# Fitting a nanobody to a bacterial acetyltransferase

Methionines and aromatic rings sit beside glutamates, histidines and asparagines at this site on the [ribosomal protein bS18]-alanine N-acetyltransferase from Bacillota. A binder has to cover the greasy surfaces while finding partners for any polar groups it takes out of water. Here the binder is a 125-residue nanobody. All structures and binding outcomes below are computed predictions, not assay results.

Target sequence: MRFERLEYKHLSQMAEIEREAFDMPWTENMFIPEVENPSAYYIVGVRGEEVVCYGGFHSVLDEAHVTNIAVKSTDRGKGIGKFLMSELISRAKLKGASVMMLEVRDGNVPAIKLYEGFGFRVVGVRKKYYNNLHDALIMTLDLNEDANGGV

Starting nanobody: QVQLQESGGGLVQPGGSLRLSCAASGFWDSIGIVGWFRQAPGKEREFVAASNTQSGSTNYADSVKGRFTISTDNAKNTVYLQMNSLNSGDTAVYYCAAMNNPRLSILEEALVYYWGQGTQVTVSS

A model of the two together, with the target as the first chain:
């Protein structure tokens, strides 16, 4: 598996992954702004021509706001989410971001533990953030700290 | 690309009503959440209302809840904001806004891809 930048050729497979992974999937057309908008930065994990995972962030000032992260269902539980997040962090640093932030459903223990392992810390809660039902934890990572120094 | 154009702003007396419209041109199907922000002079831009184009669910800022109603007409690629019981605190430039992510309950300003140019609403004292 290798990471490459998001291109139009990835969108149909990404939309398929969305439909299997989420109750409210992004459509192919909803991904078009992530290809076209210069504030958006997405990477796609591929195996040959097969899309395995994708994720991205919006750059706002010196902040990287994670927008979407997904792994194809047949490839989950193999550490791919960790590789994807590690790559996003590295690319955000290279683009000069000083902080990365994300929102995660408060009951998503596996994702929360993954993010904590990278040094993300909870800084707030947004009530009924998802579908007017589920609270979100707001987590941030200081990109100016060494990972060894952040433990 | 999506381009947003607001209309319906103007001068209104306290207690009055206005209806704002926002017509979208381009790929309406790229929009997951559409709605409104406003900015009063000397203040930060604030969220007003949002509608999810997929589920039809709506959300409102506490300051407008019960007085404002957001609706969409997907056939016309248009979002509306019905504003009732207006007061001086509602005086602002109102911006139509859209983002692609359909999974949130509100518009996150940092995630908005498309902004209108704004329409002035003035509630006279």
């Amino acid at each position: 598996m290798r990471f490459e930048r998001l291109e139009y050729k990835h969108l149909s497979q990404m939309a398929e992954i969305e439909r299997e992974a989420f109750d409210m999937p992004w459509t192919e057309n909803m991904f078009i702004p992530e290809v076209e908008n210069p504030s958006a930065y997405y990477i796609v994990g591929v195996r040959g021509e097969e899309v395995v995972c994708y994720g991205g962030f919006h750059s706002v000032l010196d902040e990287a706001h994670v927008t979407n992260i997904a792994v194809k269902s047949t490839d989950r539980g193999k550490g791919i989410g960790k590789f994807l997040m590690s790559e996003l962090i590295s690319r955000a640093k290279l683009k000069g971001a000083s902080v990365m932030m994300l929102e995660v459903r408060d009951g998503n223990v596996p994702a929360i533990k993954l993010y904590e392992g990278f040094g993300f810390r909870v800084v707030g809660v947004r009530k009924k953030y998802y579908n007017n039902l589920h609270d979100a934890l707001i987590m941030t990572l200081d990109l100016n700290e060494d990972a060894n120094g952040g433990v | 690309q999506v381009q947003l154009q607001e209309s319906g702003g103007g001068l209104v007396q306290p207690g009055g009503s206005l209806r704002l419209s926002c017509a979208a041109s381009g790929f309406w199907d790229s929009i997951g959440i559409v709605g409104w922000f406003r900015q009063a002079p000397g203040k930060e831009r604030e969220f007003v209302a949002a509608s999810n184009t997929q589920s039809g669910s709506t959300n409102y800022a506490d300051s407008v809840k019960g007085r404002f109603t957001i609706s969409t007409d997907n056939a016309k690629n248009t979002v509306y904001l019905q504003m009732n019981s207006l007061n001086s605190g509602d005086t602002a430039v109102y911006y139509c806004a859209a983002m692609n992510n359909p999974r949130l309950s509100i518009l996150e300003e940092a995630l908005v891809y498309y902004w209108g140019q704004g329409t002035q609403v003035t509630v006279s004292s």

Numbering runs sequentially along each chain, without an antibody numbering scheme. Every change is made to the nanobody and compared with the working design, the best one so far.

## Trial 1: L104->I and L111->P

The L104->I, L111->P mutant should bind much less avidly than the starting design. In CDR3, L104 lies against target Y129 and Y130, and L111 against target H58. The variant docks differently, with I104 on target Y115 and P111 on target F22. Isoleucine branches closer to the backbone and proline restricts it, so either could reshape the loop.

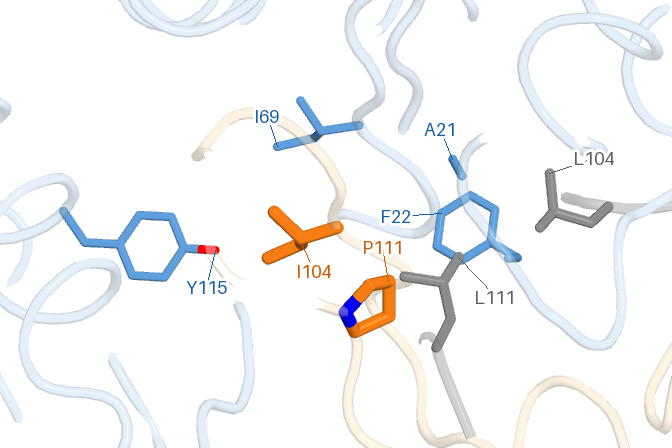
L104->I and L111->P near target F22 and Y115, with the old binder laid onto the new pose (old side chains gray, new ones orange, target residues blue). These views use one predicted model apiece and draw its polar contacts as dashes; the discussion ignores those that don't recur across predictions.

## Trial 2: R103->D and Y113->E

With R103->D and Y113->E present, the predicted hold on the target loosens sharply. CDR3's R103 forms a salt bridge with target E18, rests on F22 and M24, and hydrogen-bonds to the M24 backbone. Y113 touches target P33 and N37 and hydrogen-bonds to E34 and H58. The variant has no reliable placement, plausibly because each new acid would face a target glutamate.

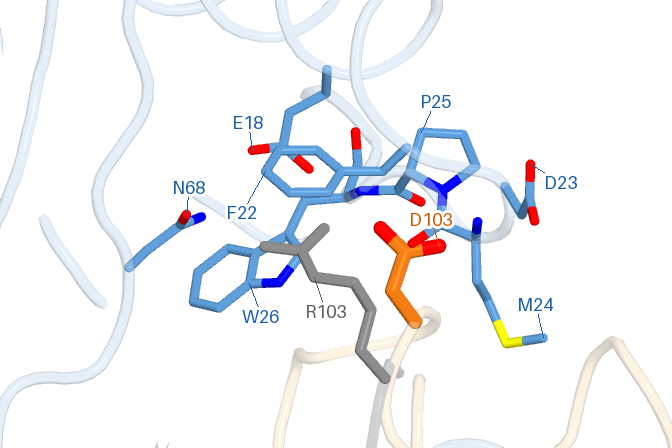
R103->D near target E18, F22 and M24, with the variant laid onto the earlier pose.

## Trial 3: R103->I

Predicted affinity after R103->I stands far below that of the working design, and the docking is uncertain. Isoleucine is greasy enough for target F22 and M24 but cannot pair with E18. Since even an uncharged replacement fares badly, arginine's reach and positive tip probably matter.

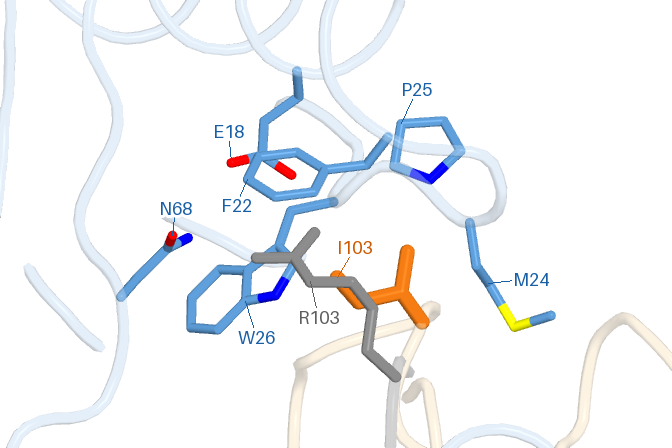
R103->I near target E18, F22 and M24, with the variant laid onto the earlier pose.

## Trial 4: N101->L and E108->L

Set against the working design, N101->L with E108->L computes as much worse. In CDR3, N101 leans on target W26, while E108 forms a salt bridge with target R126. Leucines remove both polar groups, and no convincing complex emerges. Either change could be responsible.

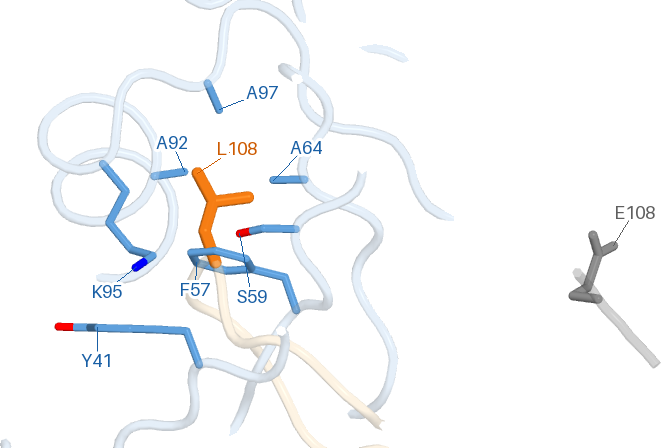
E108->L with target Y41, F57 and K95, the variant laid onto the earlier pose.

## Trial 5: S105->V and Y113->F

The S105->V, Y113->F variant shows essentially unchanged predicted binding. CDR3's S105 hydrogen-bonds to the backbone of target K128, Y129, N131 and N132. Valine keeps only the backbone-to-backbone bond with Y129, but nestles against Y129, Y130 and N131. F113 loses its hydrogen bonds while still covering target P33, E34, N37 and H58.

Both hydroxyls seem dispensable in this combination, perhaps because packing compensates. With no gain, the starting nanobody remains the working design.

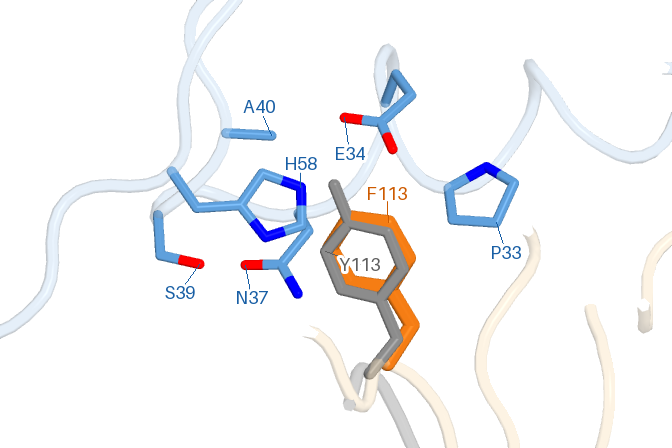
Y113->F among target P33, E34, N37 and H58.

## Trial 6: P102->E and Y113->F

Applied together, P102->E and Y113->F are predicted to be highly detrimental. P102 in CDR3 sits against target M24, W26 and M30, a hydrophobic patch ill suited to a charge. The variant finds no dependable pose. F113 was tolerated alongside V105, so glutamate is the likelier cause.

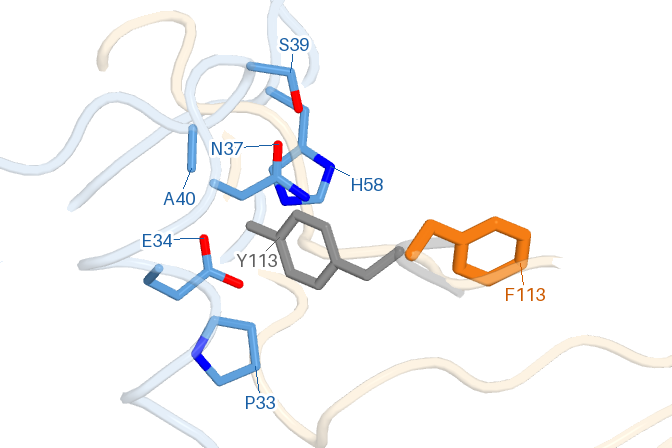
Y113->F near target P33, E34 and H58, with the variant laid onto the earlier pose.

## Trial 7: N59->L

The N59->L mutant should bind far more weakly than the working design. N59, in CDR2, hydrogen-bonds to target N132. Leucine is similar in size but cannot make that bond, which may be why the model no longer places the nanobody with confidence.

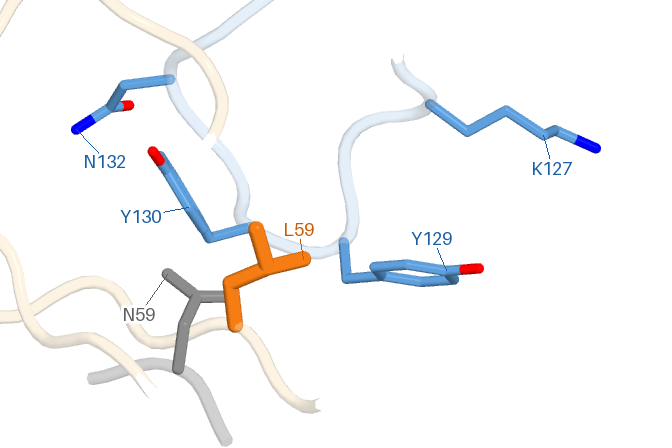
N59->L near target Y129, Y130 and N132.

## Trial 8: P102->D

Once P102->D is present, the binder's grip is expected to slacken greatly, and its position becomes uncertain. Aspartate would bring a charge to target M24, W26 and M30. It also gives up the proline ring, which may hold CDR3 in shape.

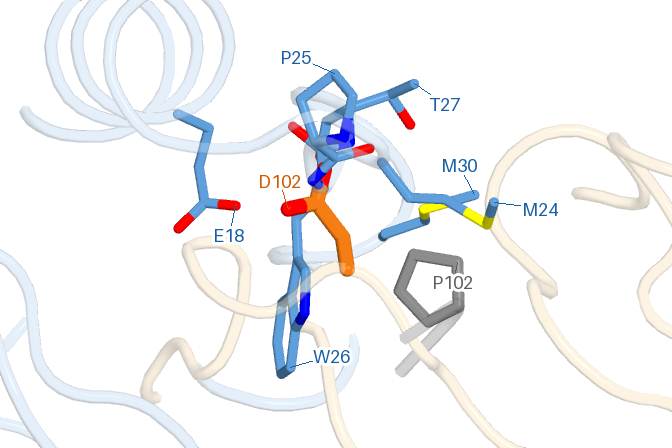
P102->D near target M24, W26 and M30, with the variant laid onto the earlier pose.

## Trial 9: N100->Y

Modelled affinity after N100->Y falls far below that of the working design. CDR3's N100 fits against target W26, M30 and P33, hydrogen-bonding to E34 and the M30 backbone. Tyrosine is probably too bulky to reproduce that arrangement, and no trustworthy pose results.

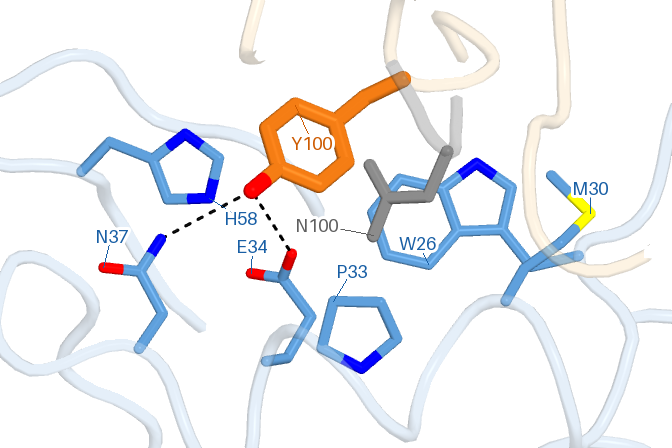
N100->Y near target W26, M30, P33 and E34.

## Trial 10: I33->T

Against the working design, I33->T computes as better. This CDR1 position makes no consistent contact with the target before or after, so contacts do not explain the gain. The smaller, more polar threonine might influence how the loops settle. T33 joins the working design.

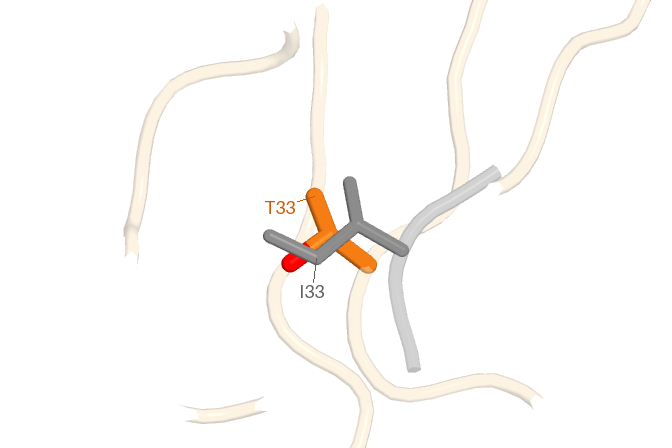
I33->T, with no target residue close enough to draw.

## Trial 11: P102->M

The P102->M variant shows much poorer predicted binding and no clear docking. Methionine ought to suit the greasy target M24, W26 and M30, yet it fares badly, as the acids did. Proline's compact shape or backbone constraint therefore seems to count for more than hydrophobicity alone.

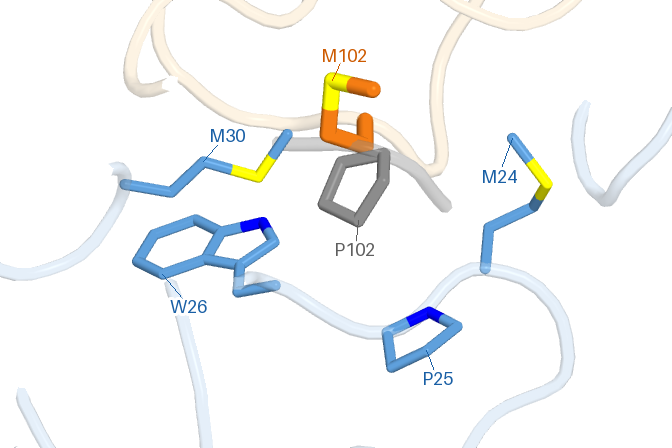
P102->M beside target M24, W26 and M30.

## Trial 12: Q54->L and N100->G

In this binder, Q54->L with N100->G is predicted to be very damaging. CDR2's Q54 touches target M24 and now hydrogen-bonds to the P25 backbone, while N100 still bonds to target M30 and E34. Both amides disappear, glycine adds flexibility, and the pose becomes unreliable. The two effects cannot be separated.

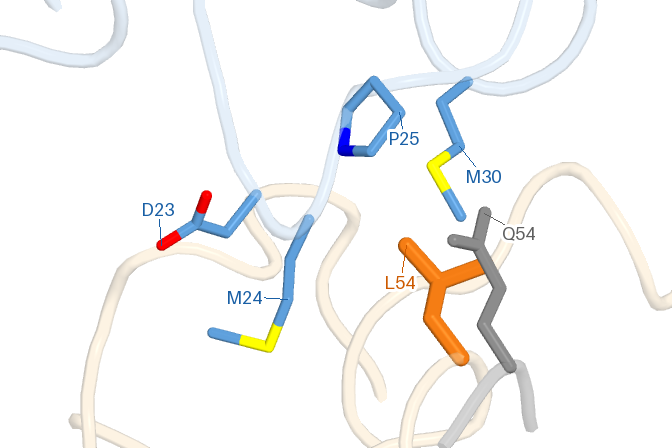
Q54->L near target M24 and P25.

## Trial 13: F27->W and D29->N

The F27->W, D29->N mutant should bind far less tightly than the working design. In CDR1, F27 rests on target N29, and binder D29 hydrogen-bonds to that asparagine and, through its backbone, to target T27. Though conservative, the changes leave no credible pose. Added bulk or lost charge could be the reason.

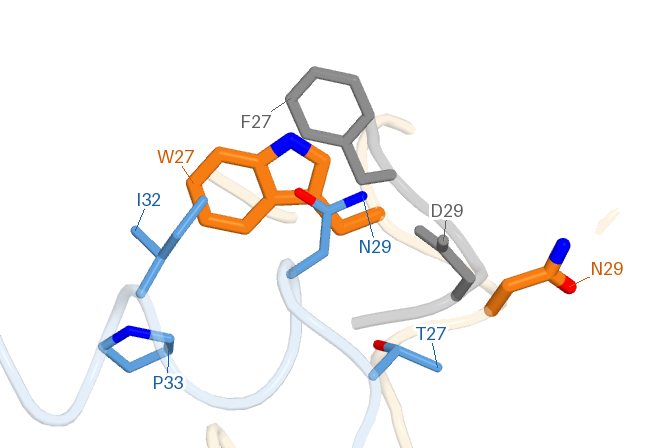
F27->W and D29->N near target T27 and N29, with the variant laid onto the earlier pose.

## Trial 14: S57->T and S105->Y

With S57->T and S105->Y in place, the predicted hold tightens. CDR2's S57 hydrogen-bonds to target N131, whereas T57 only grazes target Y129. Position 105 gives up its bonds to Y129 and lays its new ring against target R126, a pairing that often suits aromatics.

Nearby, binder L104 moves from target Y129 to E103, binder A110 meets target V60, and CDR2 loses further bonds to target N131 and N132. The gain may come from this wider rearrangement. Both changes are carried forward.

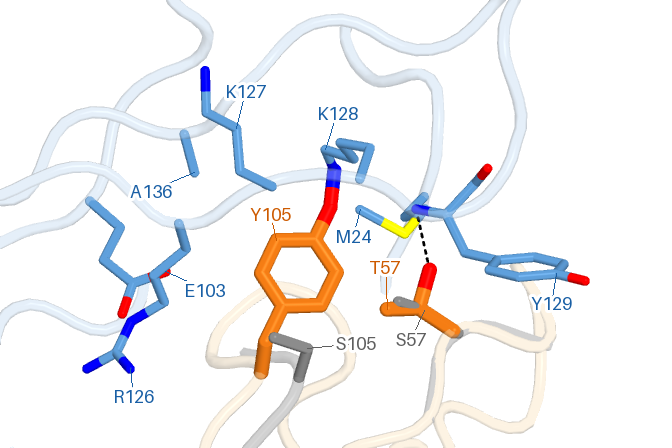
S57->T and S105->Y near target E103, R126 and Y129, with the old binder laid onto the new pose.

## Trial 15: D29->T and S30->R

Computed affinity after D29->T and S30->R is far below that of the working design. Binder D29 and S30 both touch target N29, and the variant cannot be placed reliably. This second pair lacking the aspartate hints that it matters, though the large arginine could equally be the problem.

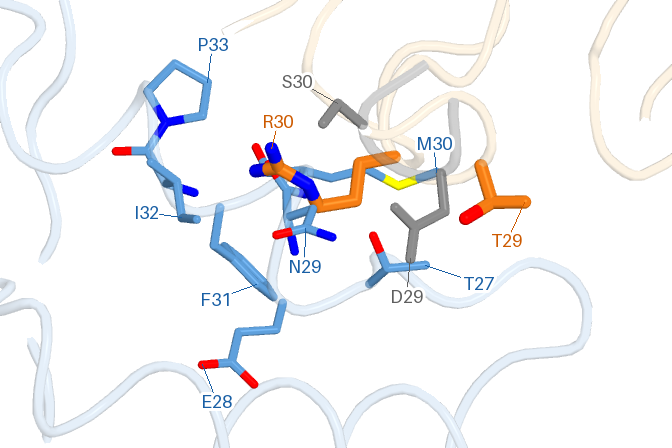
D29->T and S30->R near target T27, E28 and N29, with the variant laid onto the earlier pose.

## Trial 16: Y105->S and E108->R

Compared with the working design, Y105->S with E108->R is predicted to be better. The restored serine hydrogen-bonds to target E103 and touches R126 and Y129. E108 no longer has a steady partner, while the longer R108 reaches a hydrogen bond with target H65. Binder N101 also gains a bond to the target T67 backbone, and binder R103 one to target N68.

This richer polar network plausibly explains the gain, though neither change is tested alone. Both enter the working design.

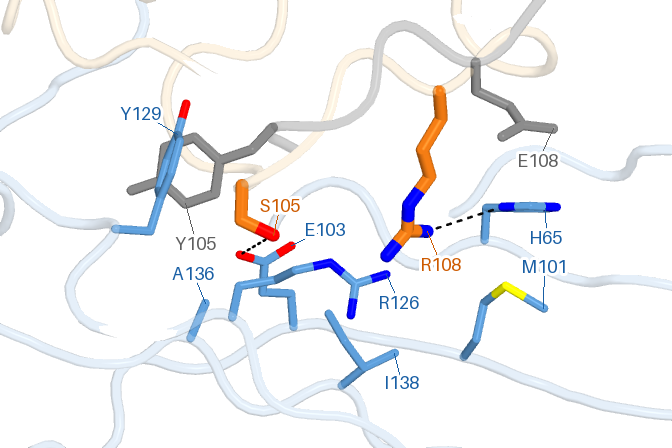
Y105->S and E108->R near target H65, E103, R126 and Y129.

## Trial 17: N101->D and A110->S

The N101->D, A110->S variant shows much weaker modelled binding. D101 hydrogen-bonds to target W26 but loses the bond to the T67 backbone, perhaps because aspartate lacks asparagine's donor group. A110 sits against target V60, whereas the more polar S110 just brushes V60 and H65. Binder R103 and L104 add contacts, but D29 and Q54 lose some of theirs.

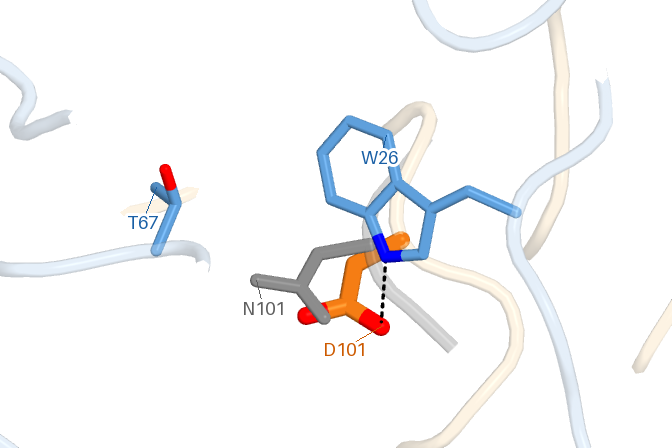
N101->D beside target W26 and T67.

## Trial 18: S30->E and N101->R

Together, S30->E and N101->R are predicted to be strongly detrimental. E30 still touches target N29. R101 stretches across target W26, H58 and T67 and bonds to the V66 backbone. Binder R108 trades target H65 for a salt bridge with E63, and binder R103 loses target N68. The extra bulk at 101 may displace its neighbors, though E30 could contribute.

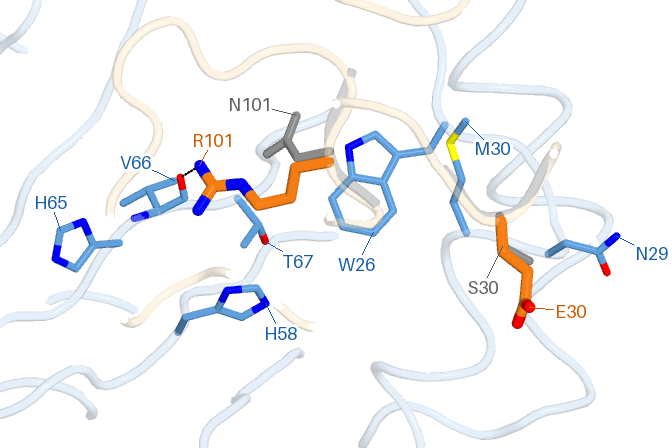
S30->E and N101->R near target W26, N29, H58 and T67.

## The resulting design

The best design comes from trial 16 and differs from the start by I33->T, S57->T and E108->R. It is predicted to bind far better than the starting nanobody, with a confidently modelled interface.

Final nanobody: QVQLQESGGGLVQPGGSLRLSCAASGFWDSIGTVGWFRQAPGKEREFVAASNTQSGTTNYADSVKGRFTISTDNAKNTVYLQMNSLNSGDTAVYYCAAMNNPRLSILREALVYYWGQGTQVTVSS

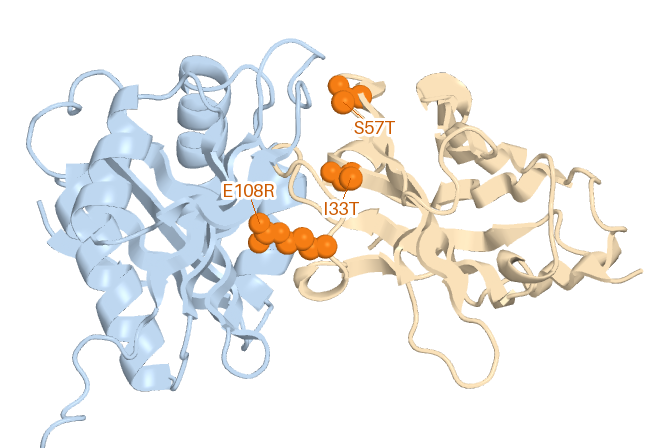
The final complex, with the target pale blue, the binder pale orange and side chains that differ from the start as orange spheres.

## What this target wants

The predictions favor a closely fitted CDR3. Binder N100 offers a compact amide to target M30 and E34, P102 a rigid ring to target M24, W26 and M30, and R103 a long cation to target E18. Asparagine also looks preferable at 101, although its replacements all came in pairs.

Further along CDR3, the favored design puts leucines at 104 and 111, alanine against target V60, and an aromatic ring at 113 against target P33 and H58. Position 105 is more forgiving, accepting serine, valine or tyrosine in the combinations tried, and S105 works well with R108. Outside CDR3, the models favor threonines at 33 and 57 and keeping N59, with less direct support for D29 and Q54.

The changes to avoid are acids at binder positions 101 to 103, extra bulk at 100 to 102, and greasy replacements for hydrogen-bonding N59 or R103. At this site, the predictions favor side chains that match both the available space and the polar partners around it.